Q: The target is Myelin protein zero-like 1 like, from Percomorphaceae.

Target sequence: VTNAFPDTILSFLFSHQTVTGPACAITIYADSEVIVQNGTTAVLRCTFDSSEVVTKATSVSWTFQSNQPDSFGFILYFSDGKAYPGQEEFKHRVQFVGDINKKDASIQLSPAQFSDNGTFFCDVKNPPDVSGTQGRTELRVVQK

Starting binder: QQALQSKEQIRLLKRMLKAFQKELKKMPKSPKGKGGPGYKSFKKNYKIYQQQYNKLKNKAASQ

Structure prediction before any mutation:
Amino acid sequence: VTNAFPDTILSFLFSHQTVTGPACAITIYADSEVIVQNGTTAVLRCTFDSSEVVTKATSVSWTFQSNQPDSFGFILYFSDGKAYPGQEEFKHRVQFVGDINKKDASIQLSPAQFSDNGTFFCDVKNPPDVSGTQGRTELRVVQK
Amino acid sequence: QQALQSKEQIRLLKRMLKAFQKELKKMPKSPKGKGGPGYKSFKKNYKIYQQQYNKLKNKAASQ
């Protein structure tokens, strides 16, 4: 099995006016914004479209960037049916609630806290489909 | 617009690589030399991100 993405072949196809998307592409869908009240449950949706079947090599990376500059880091990594926590602040509040076999990589954050204001990124690698733009969700935690 | 999108994508990949490195340093090594299955999977995924970053950097340089 080759994971090669033949840039030369893709470039050649474009010059012959054949429109072929990149082999090994994956498309990730996420809500652009989620607004929740402090103390409630936030569902961060992430689904993906991939021409390959899901395998044990399929992985999901959830990362978070708060408003502070050096805050970027993992909150959850999922592979082979297992979720591995990242940053300690999220360890007991984050749960994988999707079904990877249905191409659903959504997570739940409960309870949501004001410190969760920021940007959540969802990225999926389903080899050989690894090329795509991460899903980006702005989470806003409000009082009420 | 497309050039700004590509720069932002490269910047995000670089942040991902730093996040991977930070997590890999935290993971305990087993007495058998390597970490468990989560470590191996995570490190393999890190290599995929490295390859993507290098590919996009090379495309941007070649224009």

A: All structures and binding outcomes here are predictions from modelling, not measurements.

Q: What happens with E8L, L12F and Y49F?

A: Together they are predicted to diminish binding sharply. In the starting binder, helix 1's Glu8 forms a salt bridge with target Arg136, and Leu12 rests against target Phe72, Phe121 and Gln134. Helix 2's Tyr49 hydrogen-bonds to target Asp123. Losing the charge and the hydroxyl may matter, but the mutant cannot be placed reliably, so its contacts are unknown.

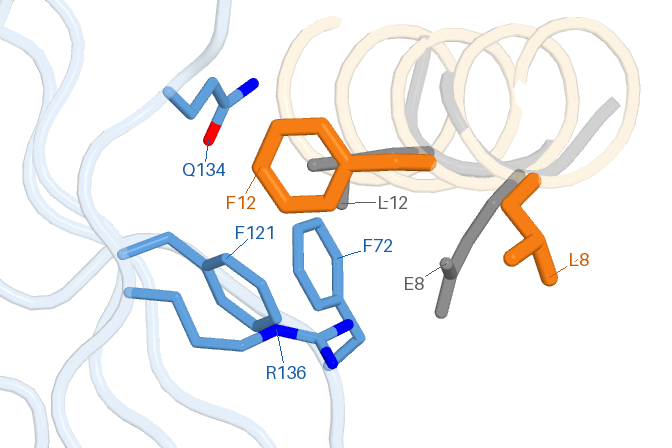
L12F and E8L overlaid on the earlier pose, with old side chains gray, new ones orange, and target Phe72, Phe121, Gln134 and Arg136 blue. Each close-up shows one of several predicted models, with close polar atoms joined by dashes; a bond that most other predictions lack is treated as absent in the text.

Q: What about S41L, Q52Y and K55R in helix 2?

A: This mutant is predicted to diminish binding. Leu41 keeps a backbone hydrogen bond to target Tyr77 but lacks serine's hydroxyl for bonding to Tyr77 and Ser79. Tyr52 trades hydrogen bonds with target Lys125 and Val130 for contacts with Ser131 and Gly132, while Arg55 only grazes target Val130. The new contacts may not repay the lost polar ones.

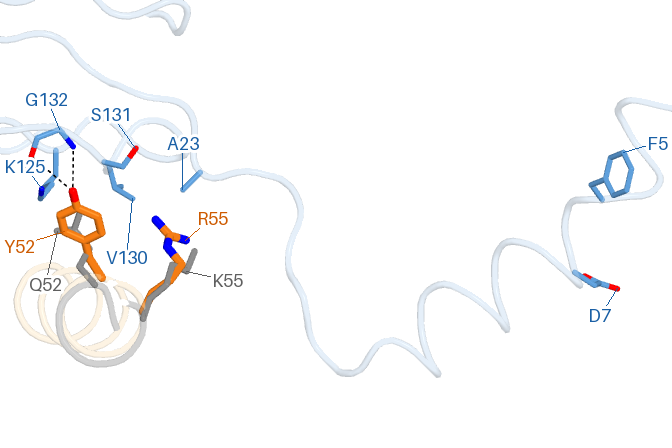
Q52Y and K55R, with target Lys125, Val130, Ser131 and Gly132.

Q: And E23V, S41W and N45F?

A: They are predicted to diminish binding greatly, leaving no dependable bound arrangement. In the baseline, still the starting design, binder Glu23 lies against target Phe74, while binder Ser41 and Asn45 hydrogen-bond to the target's strands at Ser59, Ser61, Tyr77 and Ser79. Two bulky rings plausibly fit this hydroxyl-rich patch poorly.

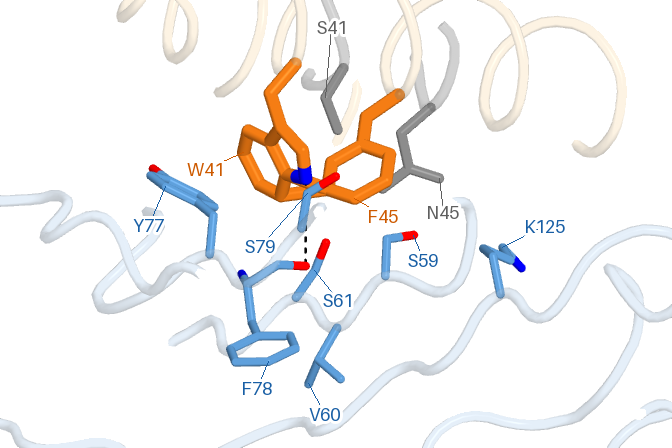
N45F and S41W, with target Ser59, Ser61, Tyr77 and Ser79.

Q: How do E8V, F42L and Y49R fare?

A: Binding is predicted to diminish steeply. Valine cannot keep the salt bridge to target Arg136, leucine replaces a ring lying against target Phe74 and Tyr77, and arginine brings positive charge where tyrosine meets both Asp123 and Lys125 of the target. Any could contribute, since the mutant's placement is uncertain.

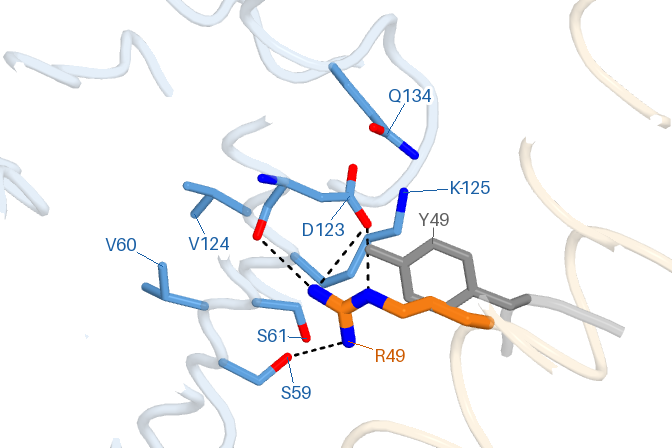
Y49R, with target Ser61, Asp123 and Lys125.

Q: What do G38K, I48Q and Q52T do?

A: These helix 2 mutations are predicted to diminish binding severely, and no trustworthy pose emerges. Binder Gly38 only brushes target Tyr84, but binder Ile48 and Gln52 both engage target Lys125 and Val130. Glutamine at 48 offers less hydrophobic surface, and threonine at 52 may be too short for the original hydrogen bonds.

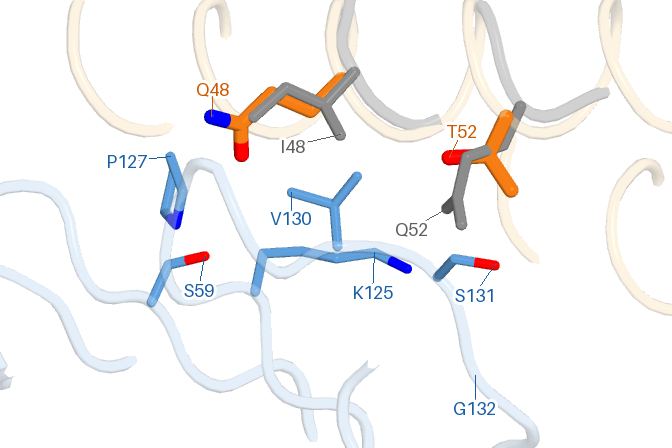
Q52T and I48Q overlaid on the earlier pose, with target Lys125, Pro127 and Val130.

Q: How about A19T, G38Y and S41Y?

A: The combination is predicted to diminish binding. Thr19 keeps alanine's contact with target Phe74 but loses Phe72. Both new tyrosines lean on target Tyr77, and Tyr41 hydrogen-bonds to target Ser61. Binder Asn45 loses its contacts with those same residues, suggesting that the rings displace a neighbor's interactions.

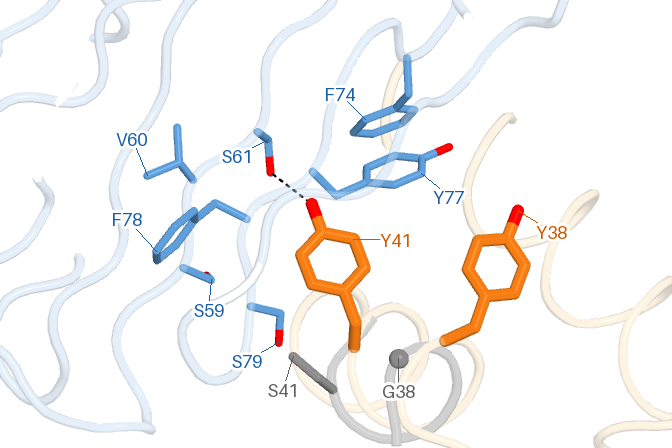
S41Y and G38Y, with target Ser59, Ser61, Tyr77 and Ser79.

Q: What does I48L do alone?

A: Predicted binding is essentially unchanged, so the baseline keeps isoleucine. Leucine, similarly sized and hydrophobic, covers the same target residues, Lys125 and Val130, although binder Gln52 loses its hydrogen bond to the latter's backbone.

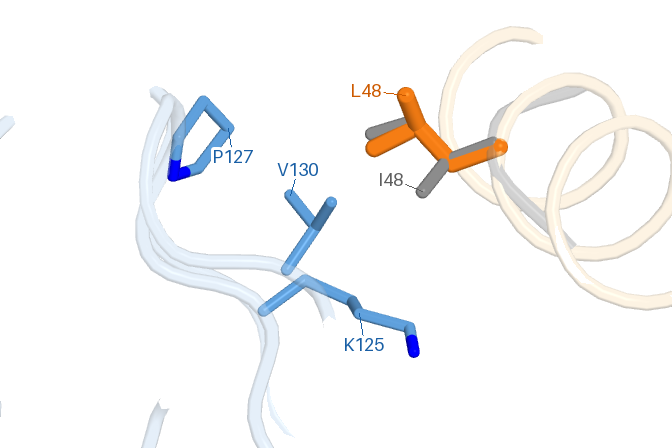
I48L, with target Lys125, Pro127 and Val130.

Q: And A19V, S41N and N45K?

A: They are predicted to diminish binding substantially. Valine adds branching where binder Ala19 meets target Phe72 and Phe74, and the other mutations lengthen side chains that hydrogen-bond to the target's strands. Polarity may be insufficient without the proper reach, though there is no reliable pose to check.

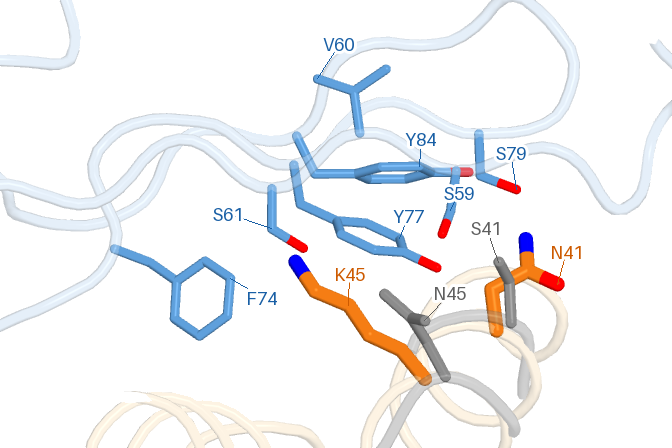
N45K and S41N overlaid on the earlier pose, with target Ser59, Ser61, Tyr77 and Ser79.

Q: What about L12F by itself?

A: It is predicted to boost binding, and this mutant becomes the baseline. Phe12 touches target Phe72, Phe121 and Gln134 just as leucine does, but its ring probably fills this aromatic patch better. Binder Gln9 gains a hydrogen bond to target Gln134, and binder Asn45 switches one from target Ser61 to Tyr77. Binder Gln52 gives up its hydrogen bonds and rests against target Val130. The first mutant's loss therefore seems to involve E8L, Y49F or both.

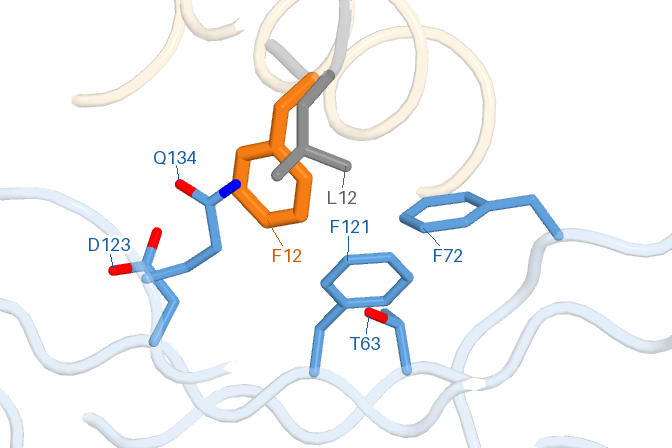
L12F, with target Phe72, Phe121 and Gln134.

Q: What comes of A19P?

A: Proline here is predicted to diminish binding. It keeps alanine's contacts with target Phe72 and Phe74 and adds Gly73, but binder Gln9 loses its bond to target Gln134. Lacking a backbone amide hydrogen, proline may distort helix 1.

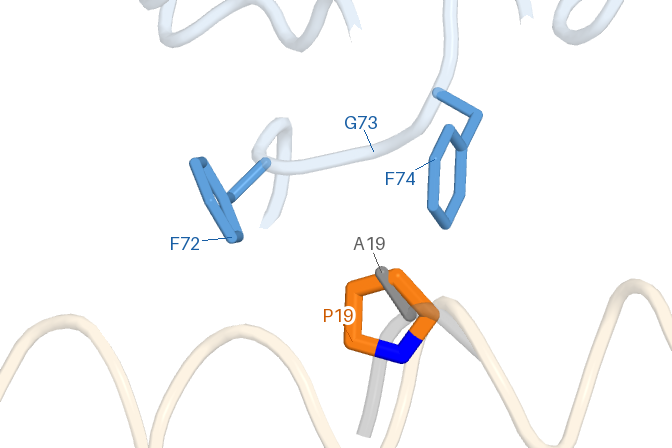
A19P, with target Phe72, Gly73 and Phe74.

Q: How do R15N, M16F and I48Y compare with the baseline?

A: Binding is predicted to diminish markedly. Asn15 still touches target Phe72, Phe16 adds target Ser61 to methionine's contacts, and Tyr48 gains a hydrogen bond to the backbone of target Val130, which binder Gln52 stops touching. These contacts do not explain so large a loss.

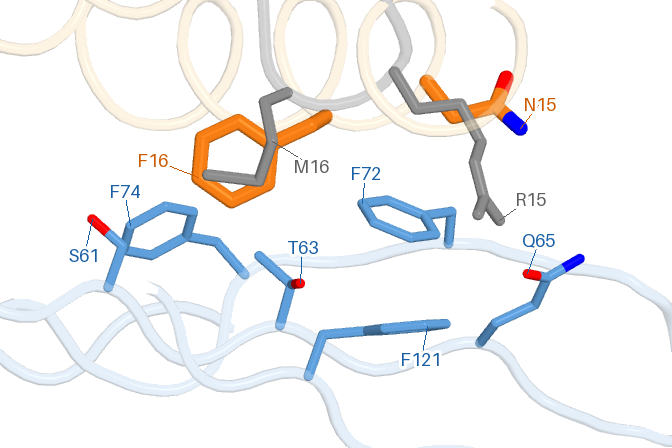
M16F and R15N, with target Ser61, Thr63, Phe72 and Phe74.

Q: And Q52H?

A: This mutation is predicted to diminish binding. Where glutamine simply rests on target Val130, histidine hydrogen-bonds to that residue's backbone and to target Lys125, and touches Ser131. Binder Gln9 moves its bond from target Gln134 to the Gly132 backbone. The cause is unclear, but extra hydrogen bonds evidently guarantee no gain.

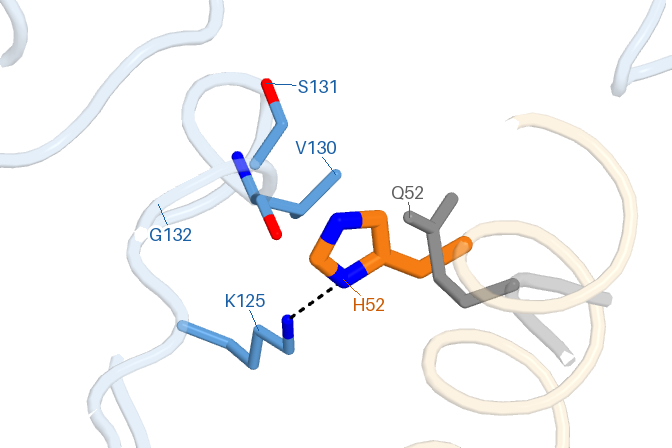
Q52H, with target Lys125, Val130, Ser131 and Gly132.

Q: What happens with R15W, A19F and F20M in helix 1?

A: The trio is predicted to diminish binding heavily. Trp15 stays on target Phe72, but the binder shifts: Phe19 leaves that residue and reaches target Tyr77 and Tyr84, while Met20 meets target Tyr77 instead of Phe74. Binder Phe12 loses target Phe121, and binder Met16 loses target Thr63. Bulk at position 19 may push the helix out of place.

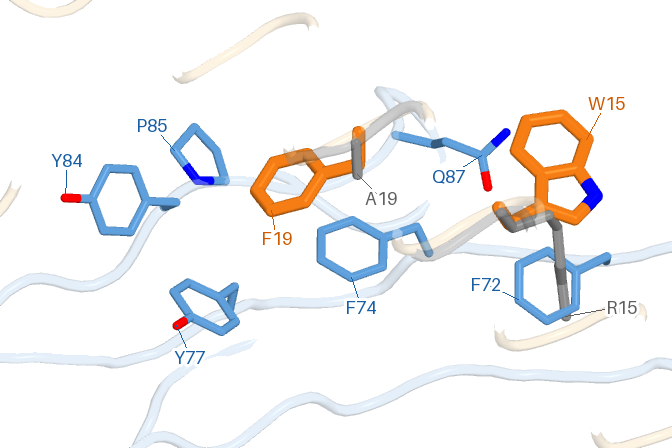
A19F and R15W, with the old binder overlaid on the new pose beside target Phe72, Phe74, Tyr77 and Tyr84.

Q: What about K25R, G38H and F42M?

A: They are predicted to boost binding, and all three join the baseline. In helix 2, His38 lies against target Tyr77 and Tyr84, which glycine hardly reaches, and flexible Met42 preserves contact with target Phe74 and Tyr77. Arg25, in helix 1, makes no lasting contact. Binder Gln52 regains its original hydrogen bonds, while binder Met16 loses target Phe74 and binder Asn45 its bond to target Tyr77. Histidine's added packing is a plausible explanation, but no mutant isolates it.

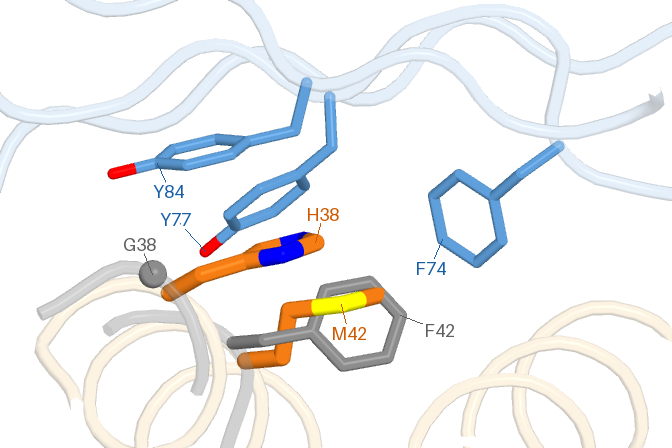
F42M and G38H, with target Phe74, Tyr77 and Tyr84.

Q: How do K18R, K22R and N45D fare?

A: Predicted binding holds about level, and the baseline stays. Arg18, like lysine, has no steady target partner, while Arg22 reaches the backbone of target Phe72. Asp45 keeps the hydrogen bond to target Ser59 and adds one to Tyr77, perhaps tolerated because it matches asparagine's shape.

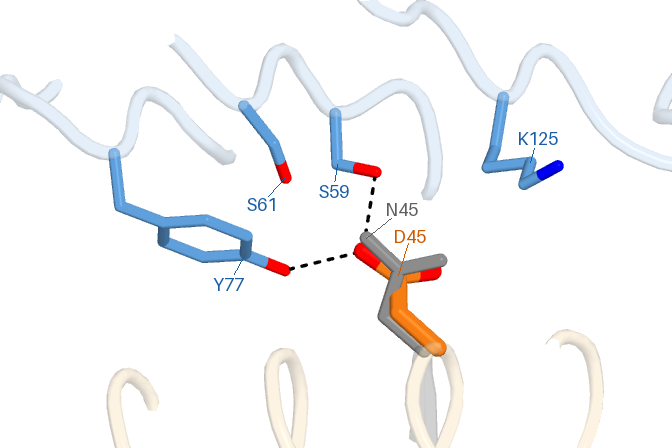
N45D, with target Ser59, Ser61, Tyr77 and Lys125.

Q: And F12L, S41D and Y49F?

A: This mutant is predicted to diminish binding drastically, with no credible placement on the target. It undoes the favorable Phe12, puts a charge where binder Ser41 bonds to target Tyr77 and Ser79, and removes the hydroxyl that bonds to target Asp123. Their shares of the loss cannot be separated.

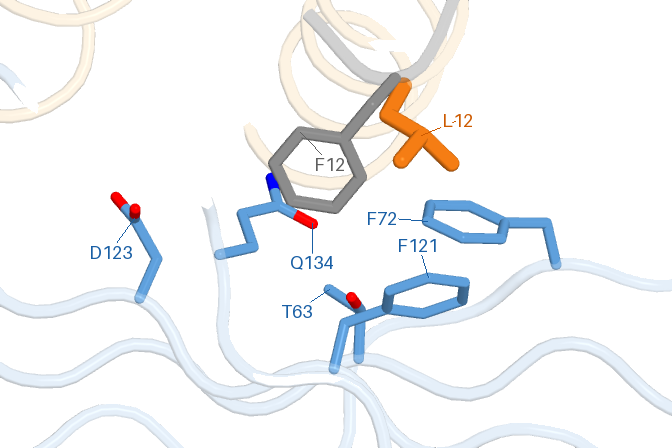
F12L, with target Phe72, Phe121 and Gln134.

Q: Which design comes out best overall?

A: The one carrying L12F, K25R, G38H and F42M, which is predicted to bind far better than the start.

Its sequence: QQALQSKEQIRFLKRMLKAFQKELRKMPKSPKGKGGPHYKSMKKNYKIYQQQYNKLKNKAASQ

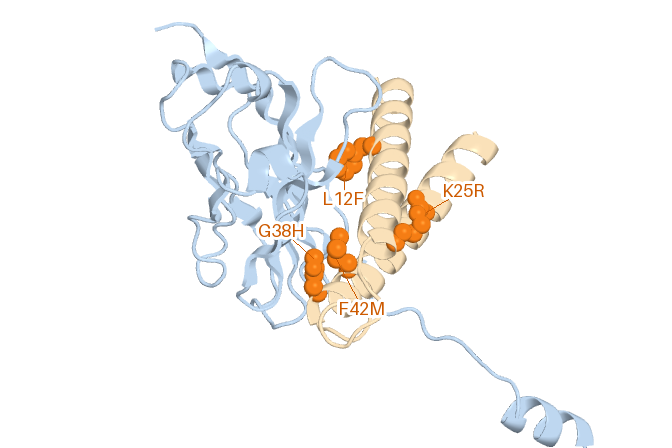
The whole final complex, with the target pale blue, the binder pale orange and side chains that differ from the start as orange spheres.

Q: What does this target want from a binder?

A: The predictions favor two helices covering its exposed aromatic residues. On binder helix 1, that means phenylalanine at 12 against target Phe72 and Phe121, the only gain traced to a single mutation, with Met16, a small Ala19 and Phe20 along target Phe72, Phe74 and Tyr77.

On helix 2, they favor His38 and Met42 around target Tyr77, and short polar side chains for the target's hydroxyls: serine at 41, and asparagine or aspartate at 45. Isoleucine or leucine at 48 and glutamine at 52 suit target Lys125 and Val130, while tyrosine at 49 bonds to target Asp123.

They disfavor proline at 19 and histidine at 52. Bulk at 19, 41 or 45 and replacement of binder Tyr49 also look worth avoiding, though that evidence comes only from combined mutations.